Interviewer: The target is an immunoglobulin super DCC subclass member from Perkinsus, possibly a single domain of it: MRFLVDALVATLVAADSACTAKDKTIMANDHFPGVLWQCSKDALAFPKLIIPTCLNTDCGLSKGCGECFGDFGQCGLQCVNQCLKTPSSDDCRTCMDKHGCNKPLLKCTGLDKLFPAPTKKYSKCL

The starting design is an 85-residue minibinder: QKESKAEKKKLKKELKSALKKLKKLAEKMQKILDNGEGDDDDEEELEAIEKEYDQAMAGYKDPDILSAFVKEGIKNVKILLKNLQ

The predicted pose of the binder on its target:
């Protein structure tokens, strides 16, 4: 009984949260927000296709965890004017909150809160 | 009944062509966002790409990754154009 419950809980966590402990370490990298910004600009109209692969290549993030950011980027297309050039701006934050993009990202990744918005783009995690 | 290898190859080539045009249009949208000016020619360019997609997919409803990618790209460029005003 105890092993079935543990296995079921682990299965549900993996299904509900796509990011592993290793992924959370990667997302804590000082460069990660800047790599996400660069990946999002490179993706343009193809966030769900390109962002997961870009984060996997540049930071080693799992493809499943990267899909959380693909969905985040898809939602963020509605805020392209506010966010693409200035992701740290109040206009960007307000637009992303208005369209409800942030809570699904936290739920998908299992993060307690968002990392700070980047002020600089990077090509790789440290 | 079932698509020939030659028909699938032709469809793939047409979808890749449409995808390249969508990427160039999206790059143009990024430059407009960075530098501040779009025009009505971008909507015409998107309409031409959508027409190419519709013609390539005529009578062919096989769901594959490439066709879904092109369809999603068209949708998203429409969102970008709408937000660029």
């Amino acid at each position: 009984m105890r092993f079935l419950v543990d296995a079921l809980v682990a299965t549900l966590v993996a299904a509900d949260s796509a990011c592993t402990a290793k992924d959370k370490t990667i997302m804590a990298n000082d460069h990660f927000p800047g790599v996400l910004w660069q990946c999002s600009k490179d993706a343009l109209a193809f966030p769900k296709l390109i962002i997961p692969t870009c984060l996997n290549t540049d930071c080693g993030l799992s493809k499943g965890c990267g899909e959380c950011f693909g969905d985040f980027g898809q939602c963020g297309l509605q805020c392209v004017n506010q966010c693409l050039k200035t992701p740290s701006s109040d206009d960007c934050r307000t637009c992303m909150d208005k369209h409800g993009c942030n809570k699904p990202l936290l739920k998908c990744t299992g993060l307690d809160k968002l990392f700070p918005a980047p002020t600089k783009k990077y090509s790789k995690c440290l | 009944q079932k698509e020939s290898k030659a028909e699938k190859k032709k469809l793939k080539k047409e979808l890749k062509s449409a995808l390249k045009k969508l990427k160039k249009l999206a790059e143009k949208m990024q430059k407009i966002l960075d530098n501040g000016e779009g025009d009505d020619d971008d909507e015409e360019e998107l309409e031409a790409i959508e027409k190419e997609y519709d013609q390539a997919m005529a009578g062919y409803k096989d769901p594959d990754i490439l066709s879904a990618f092109v369809k999603e790209g068209i949708k998203n460029v429409k969102i970008l154009l709408k937000n660029l005003q």

Where do they meet?

Designer: The binder's first and third helices cover a hydrophobic patch formed by target Leu44, Ala45, Phe46, Leu49, Leu77 and Val80. Target Lys41, Gln74, Gln78 and Lys85 add charged and polar groups. The structures and binding effects I describe may be plausible, but all are computed rather than measured.

Interviewer: Does editing the binder with Asp34Glu/Phe69Glu/Asn83Phe hurt its binding?

Designer: No, it is predicted to help, and this becomes the running best. In the first helix, Glu34 keeps aspartate's salt bridge to target Lys41 and backbone hydrogen bond to target Lys85, while its longer side chain also rests against target Leu84 and Lys85. In the third helix, Glu69 meets target Leu49 as phenylalanine does. Asn83 contacts only target Gln78, whereas Phe83 extends over target Val80 and Asn81 too. Broader coverage may explain the gain, though no single edit can claim it.

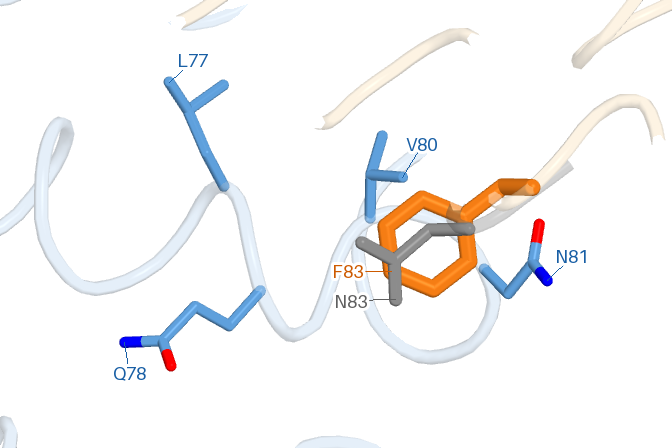
Asn83Phe beside target Leu77, Gln78, Val80 and Asn81, with the old side chain gray, the new one orange and target residues blue. These views use one predicted model apiece and draw its polar contacts as dashes; the discussion ignores those that don't recur across predictions.

Interviewer: Rank Lys2Asn against the running best: which binds more strongly?

Designer: Neither; they look equivalent in the predictions. This loop position has no lasting contact with the target as either residue, so losing its charge seems unimportant. Lys2 stays.

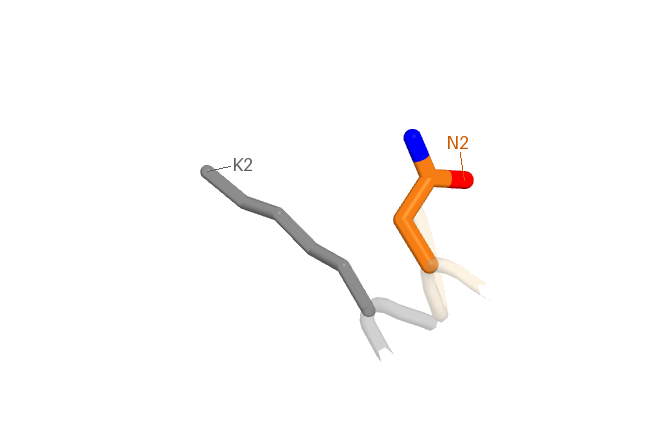
Lys2Asn, with the old binder laid onto the new pose and no target residue close enough to draw.

Interviewer: Does binding rise after Leu19Met/Lys23Gln?

Designer: Yes, predicted binding rises greatly, and both edits join the running best. Met19, like leucine, lies against target Phe46. One turn along the first helix, Lys23 leans on that same ring, while Gln23 only grazes it and target Asp42, Ala45 and Ile50. Elsewhere, binder Ala26 now meets target Ala45, and binder Gln30 reaches target Leu84. Perhaps a flexible methionine and less charge beside the hydrophobic patch together let the helix settle better.

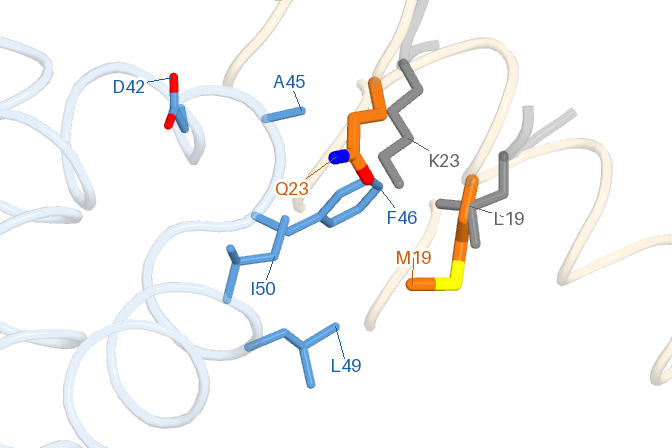
Leu19Met/Lys23Gln with target Asp42, Ala45, Phe46, Leu49 and Ile50.

Interviewer: So if I introduce Leu33Ile, does binding go down?

Designer: No, it is expected to hold steady. Isoleucine keeps this first-helix contact with target Val80 and adds target Leu84, without an evident benefit. Either hydrophobic shape seems adequate, and the running best keeps Leu33.

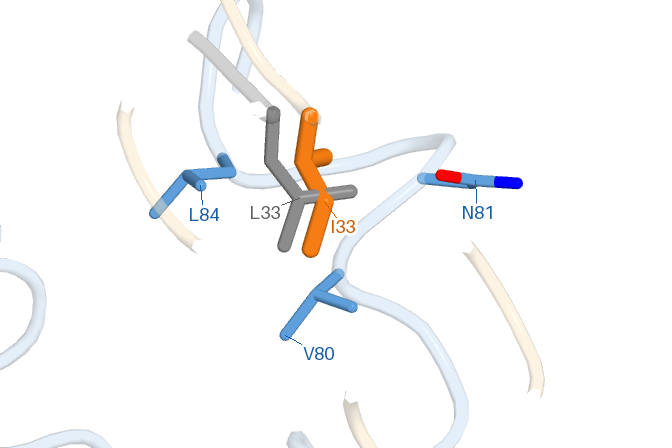
Leu33Ile with target Val80, Asn81 and Leu84.

Interviewer: Does Leu22Ile/Glu34Asp/Asn76Ile make the binder stickier?

Designer: No, it is predicted to be far less sticky, so the edits are dropped. In the running best, Leu22 touches target Phe46, and Glu34 now pairs with target Lys41 and Lys121. Asn76, in the third helix, hydrogen-bonds to target Gln74 and the backbone of target Ala45. An isoleucine side chain cannot make those bonds, and aspartate has less reach than glutamate. These are only possible causes, since the variant cannot be placed reliably on the target.

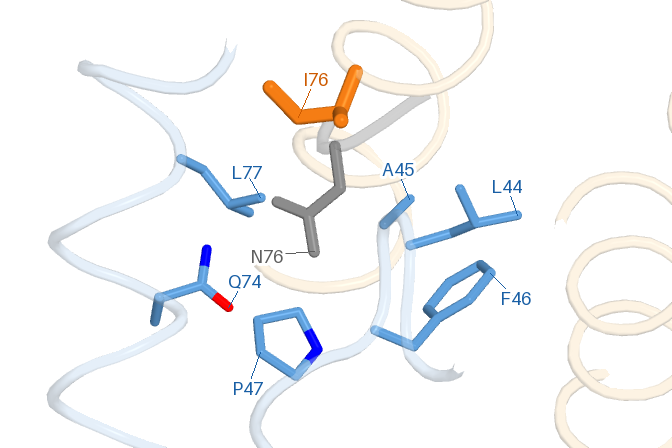
Asn76Ile with target Leu44, Ala45, Phe46, Pro47, Gln74 and Leu77.

Interviewer: What's the binding outcome of Met19Val/Gln30His/Leu80Val?

Designer: No meaningful shift is predicted, and the running best stands. Val19 still meets target Phe46, and His30 covers target Leu44 and Leu84 as glutamine does. In the third helix, Leu80 sits against target Leu44 and Val80, but the smaller valine merely brushes target Leu77 and Val80. Binder Asn76 also loses its close fit against target Ala45. Meanwhile, binder Gln23 gains hydrogen bonds to the target backbone at Ala43 and Ala45, so gains may offset losses.

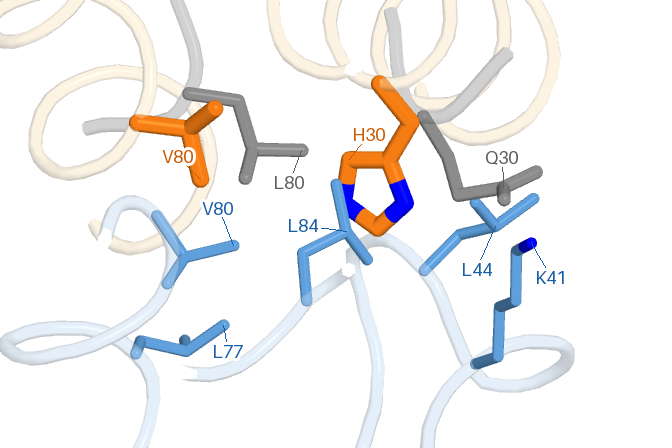
Gln30His/Leu80Val with target Lys41, Leu44, Leu77, Val80 and Leu84.

Interviewer: Does Glu34Asp/Glu69Gln hurt binding?

Designer: Yes, it hurts predicted binding severely, and neither edit is kept. The variant's position on the target is uncertain. In the running best, Glu69 only skims target Phe46 and Leu49, whereas Glu34 forms salt bridges with target Lys41 and Lys121. That makes the shorter acid a reasonable suspect, but this step doesn't separate the edits.

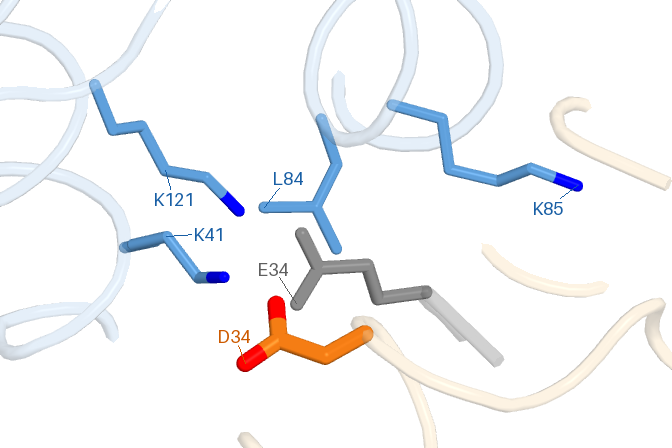
Glu34Asp, with the variant laid onto the earlier pose beside target Lys41, Leu84, Lys85 and Lys121.

Interviewer: Which binds more strongly, Met19Arg/Leu22Pro or the running best?

Designer: The running best, by a wide predicted margin, so it stays. Met19 and Leu22 both offer hydrophobic surface to target Phe46. Arginine brings a charge there, and proline tends to disrupt a helix. Either could spoil the fit, though there is no dependable bound structure to show how.

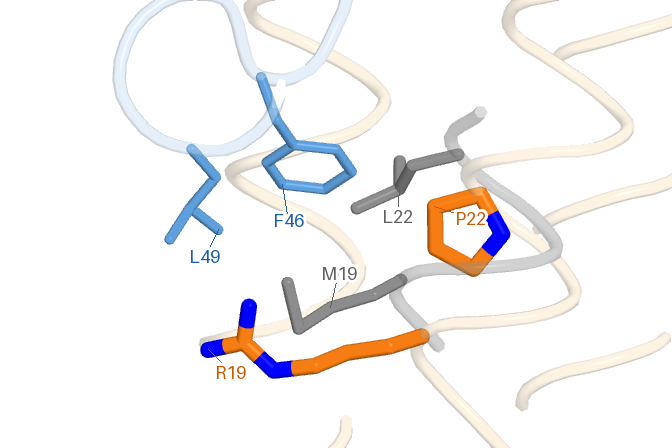
Met19Arg/Leu22Pro, with the variant laid onto the earlier pose beside target Phe46 and Leu49.

Interviewer: Tell me whether binding rises after Gln23Lys/Glu34Asp/Phe83Asn.

Designer: No, computed binding falls steeply, so these returns to the starting residues are discarded. Lys23 leans on target Phe46 again, and binder Ala26 loses target Ala45. Asp34 keeps the salt bridge to target Lys41 but gives up target Lys121 and Lys85. Asn83 retains target Gln78 while uncovering target Val80 and Asn81. Gains elsewhere, including a backbone hydrogen bond between binder Leu33 and target Lys85, apparently cannot make up for this.

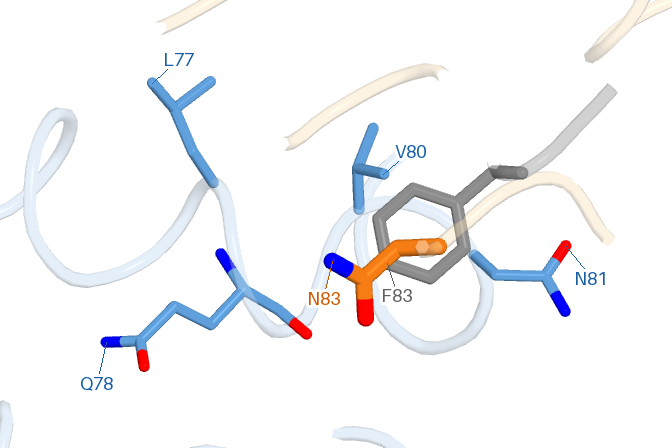
Phe83Asn with target Leu77, Gln78, Val80 and Asn81.

Interviewer: If I introduce Asp64Gly, does binding go down?

Designer: No, it is predicted to go up, and Gly64 enters the running best. Neither residue has a persistent target contact, so contacts don't explain the gain. Glycine might ease the loop leading into the third helix, or removing the charge might help.

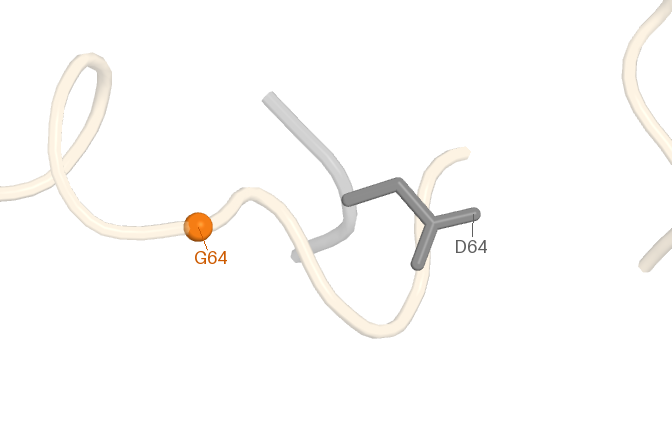
Asp64Gly, with the old binder laid onto the new pose and no target residue close enough to draw.

Interviewer: Does Ser67Ala make it stickier?

Designer: No, it is modelled as much less sticky, and Ser67 stays. This third-helix serine has no steady partner on the target, yet the variant has no trustworthy binding arrangement. Again, the contacts offer no explanation. The hydroxyl might support the binder's own structure, but that is conjecture.

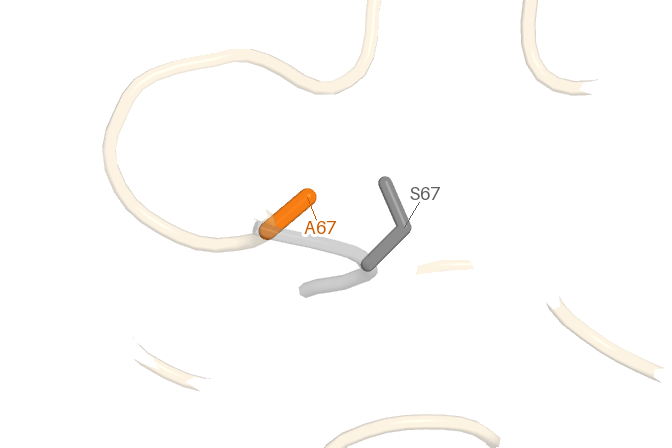
Ser67Ala, with no target residue near enough to be shown.

Interviewer: What's the outcome of Glu34Gln/Asn76Trp?

Designer: A large reduction in predicted binding, so both are set aside. Glutamine has about the reach of Glu34 but lacks the charge that attracts target Lys41 and Lys121. Tryptophan puts a bulky ring where Asn76 makes compact hydrogen bonds with target Ala45 and Gln74. Both changes could matter, but the new contacts are unresolved.

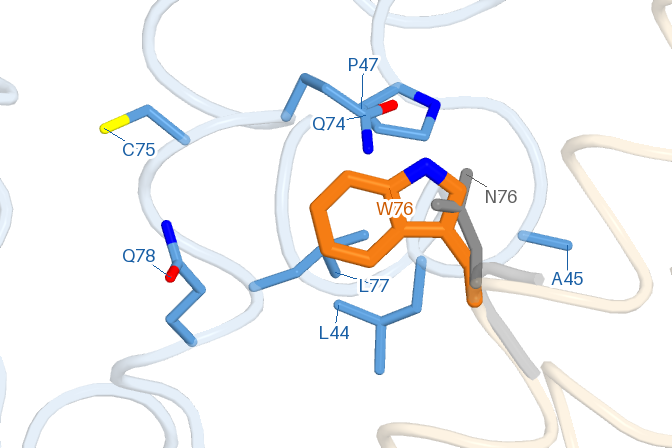
Asn76Trp, with the variant laid onto the earlier pose near target Leu44, Ala45, Gln74 and Leu77.

Interviewer: Does Gln23Lys/Gln30Glu/Val77Ile hurt binding?

Designer: Yes, the predicted harm is large, and the running best is unchanged. Glu30 keeps target Leu44 and gains a salt bridge to target Lys41, but loses target Leu84. In the third helix, Ile77 touches target Ala45 as valine does. Lys23 again lies against target Phe46 while binder Ala26 loses target Ala45. That recurrence casts suspicion on the lysine without isolating it. Notice that a new salt bridge doesn't guarantee a better design.

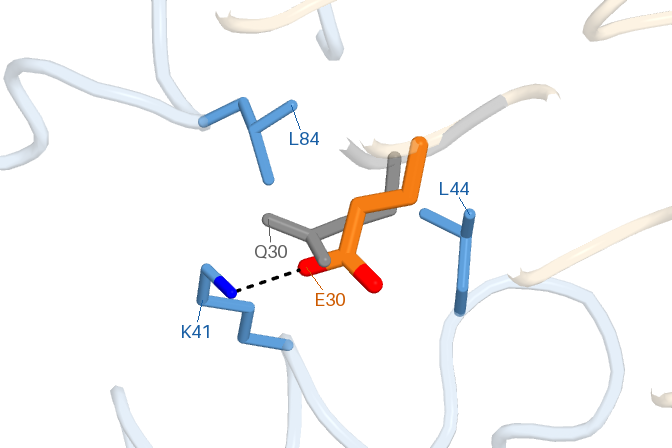
Gln30Glu with target Lys41, Leu44 and Leu84.

Interviewer: How does Leu22Trp rank against the running best?

Designer: The running best is predicted to bind far more strongly, so Leu22 remains. Tryptophan still contacts target Phe46, and binder Gln23 even gains a hydrogen bond to the backbone of target Ala45. Those contacts don't account for the loss. I would infer that the large ring fits this position less comfortably than leucine.

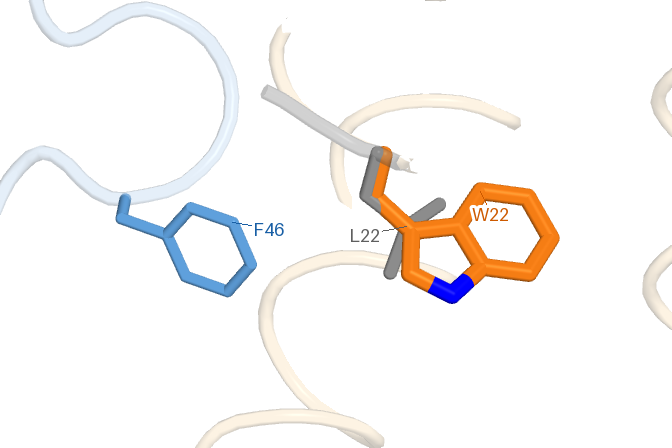
Leu22Trp with target Phe46.

Interviewer: Does binding rise after Ala26Val/Glu72His/Gly73Leu?

Designer: No, it is expected to fall sharply, and none of these carries forward. Ala26 sits against target Ala45, while Gly73, in the third helix, lightly touches target Ala45 and Phe46. Larger side chains could hold the surfaces apart. Histidine also removes the negative charge that Glu72 pairs with target Lys48. With the variant's placement unclear, I can't distinguish crowding from lost attraction.

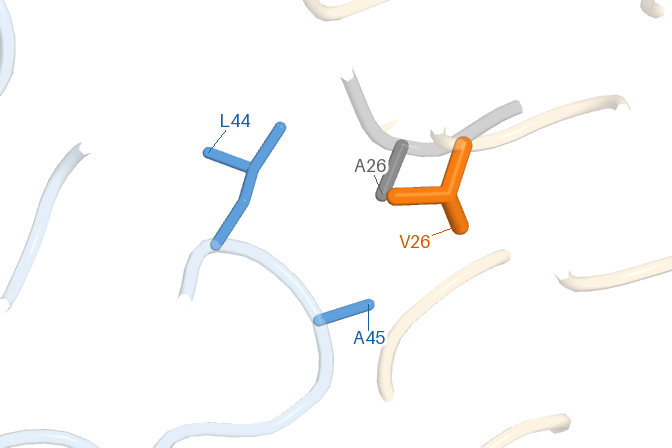
Ala26Val with target Leu44 and Ala45.

Interviewer: And if I introduce Leu22Val/Leu33Arg/Glu69Asp, does binding drop?

Designer: Yes, predicted binding drops heavily, leaving the running best in place. Valine shortens the side chain facing target Phe46, and aspartate shortens the one facing target Leu49. Arginine puts a charge where Leu33 meets hydrophobic target Val80 and Leu84. Each is a plausible cost, although no reliable complex emerges for the variant.

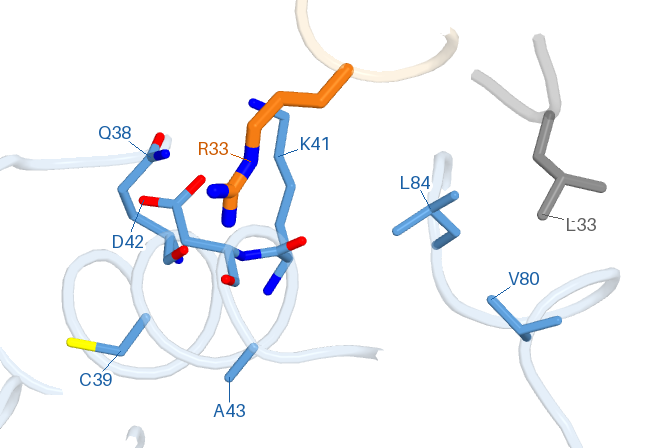
Leu33Arg, with the variant laid onto the earlier pose near target Lys41, Asp42, Val80 and Leu84.

Interviewer: Does Glu34Tyr/Gly73Trp make the binder stickier?

Designer: No, far less sticky in the predictions, so neither is adopted. Tyrosine cannot replace the salt bridges from Glu34 to target Lys41 and Lys121. Tryptophan needs much more room than glycine beside target Ala45 and Phe46. Lost charge and crowding are again inferences, because where this variant would sit is uncertain.

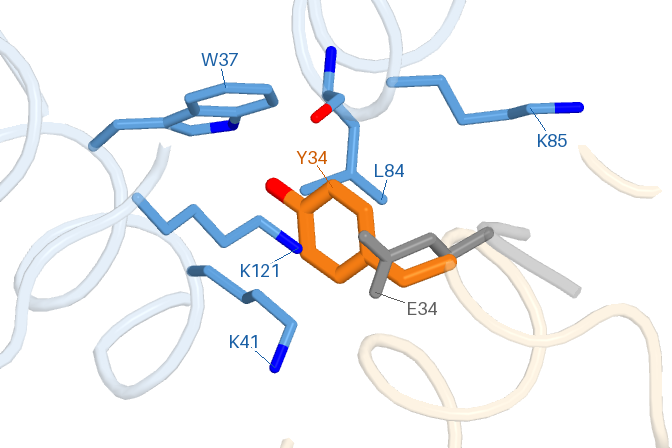
Glu34Tyr, with the variant laid onto the earlier pose beside target Trp37, Lys41, Leu84, Lys85 and Lys121.

Interviewer: Which design is best overall?

Designer: The one carrying Leu19Met/Lys23Gln/Asp34Glu/Asp64Gly/Phe69Glu/Asn83Phe. Its interface is modelled with confidence, and it is predicted to bind far better than the starting design. Its sequence is: QKESKAEKKKLKKELKSAMKKLQKLAEKMQKILENGEGDDDDEEELEAIEKEYDQAMAGYKDPGILSAEVKEGIKNVKILLKFLQ

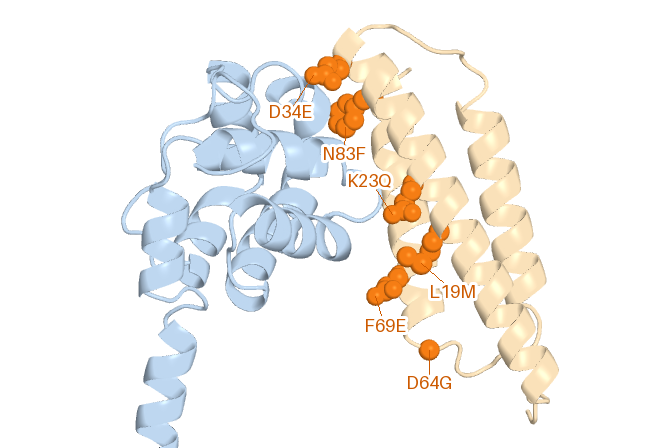
The whole final complex, with the target pale blue, the binder pale orange and side chains that differ from the start as orange spheres.

Interviewer: So what does this target want from a binder?

Designer: The predictions favor medium-sized hydrophobic side chains along the first helix: Met19 and Leu22 against target Phe46, and leucine or isoleucine at binder position 33 against target Val80 and Leu84. On the third helix, the best design covers target Leu77 with Ile79, target Leu44 with Leu80, and target Gln78, Val80 and Asn81 with Phe83. Near target Ala45, the favored binders keep Ala26 and Gly73 small and Gln23 neutral.

For polar contacts, the predictions favor Glu34 reaching target Lys41 and Lys121, Glu72 pairing with target Lys48, and Asn76 hydrogen-bonding to target Gln74 and the target backbone at Ala45. Away from the interface, they favor binder Gly64 and Ser67.

They argue most directly against tryptophan at binder position 22 and alanine at 67. Evidence from combined edits is less certain, but it suggests avoiding a shorter or uncharged residue at binder position 34, bulk at 26, 73 or 76, proline in the first helix, and positive charges facing the hydrophobic patch.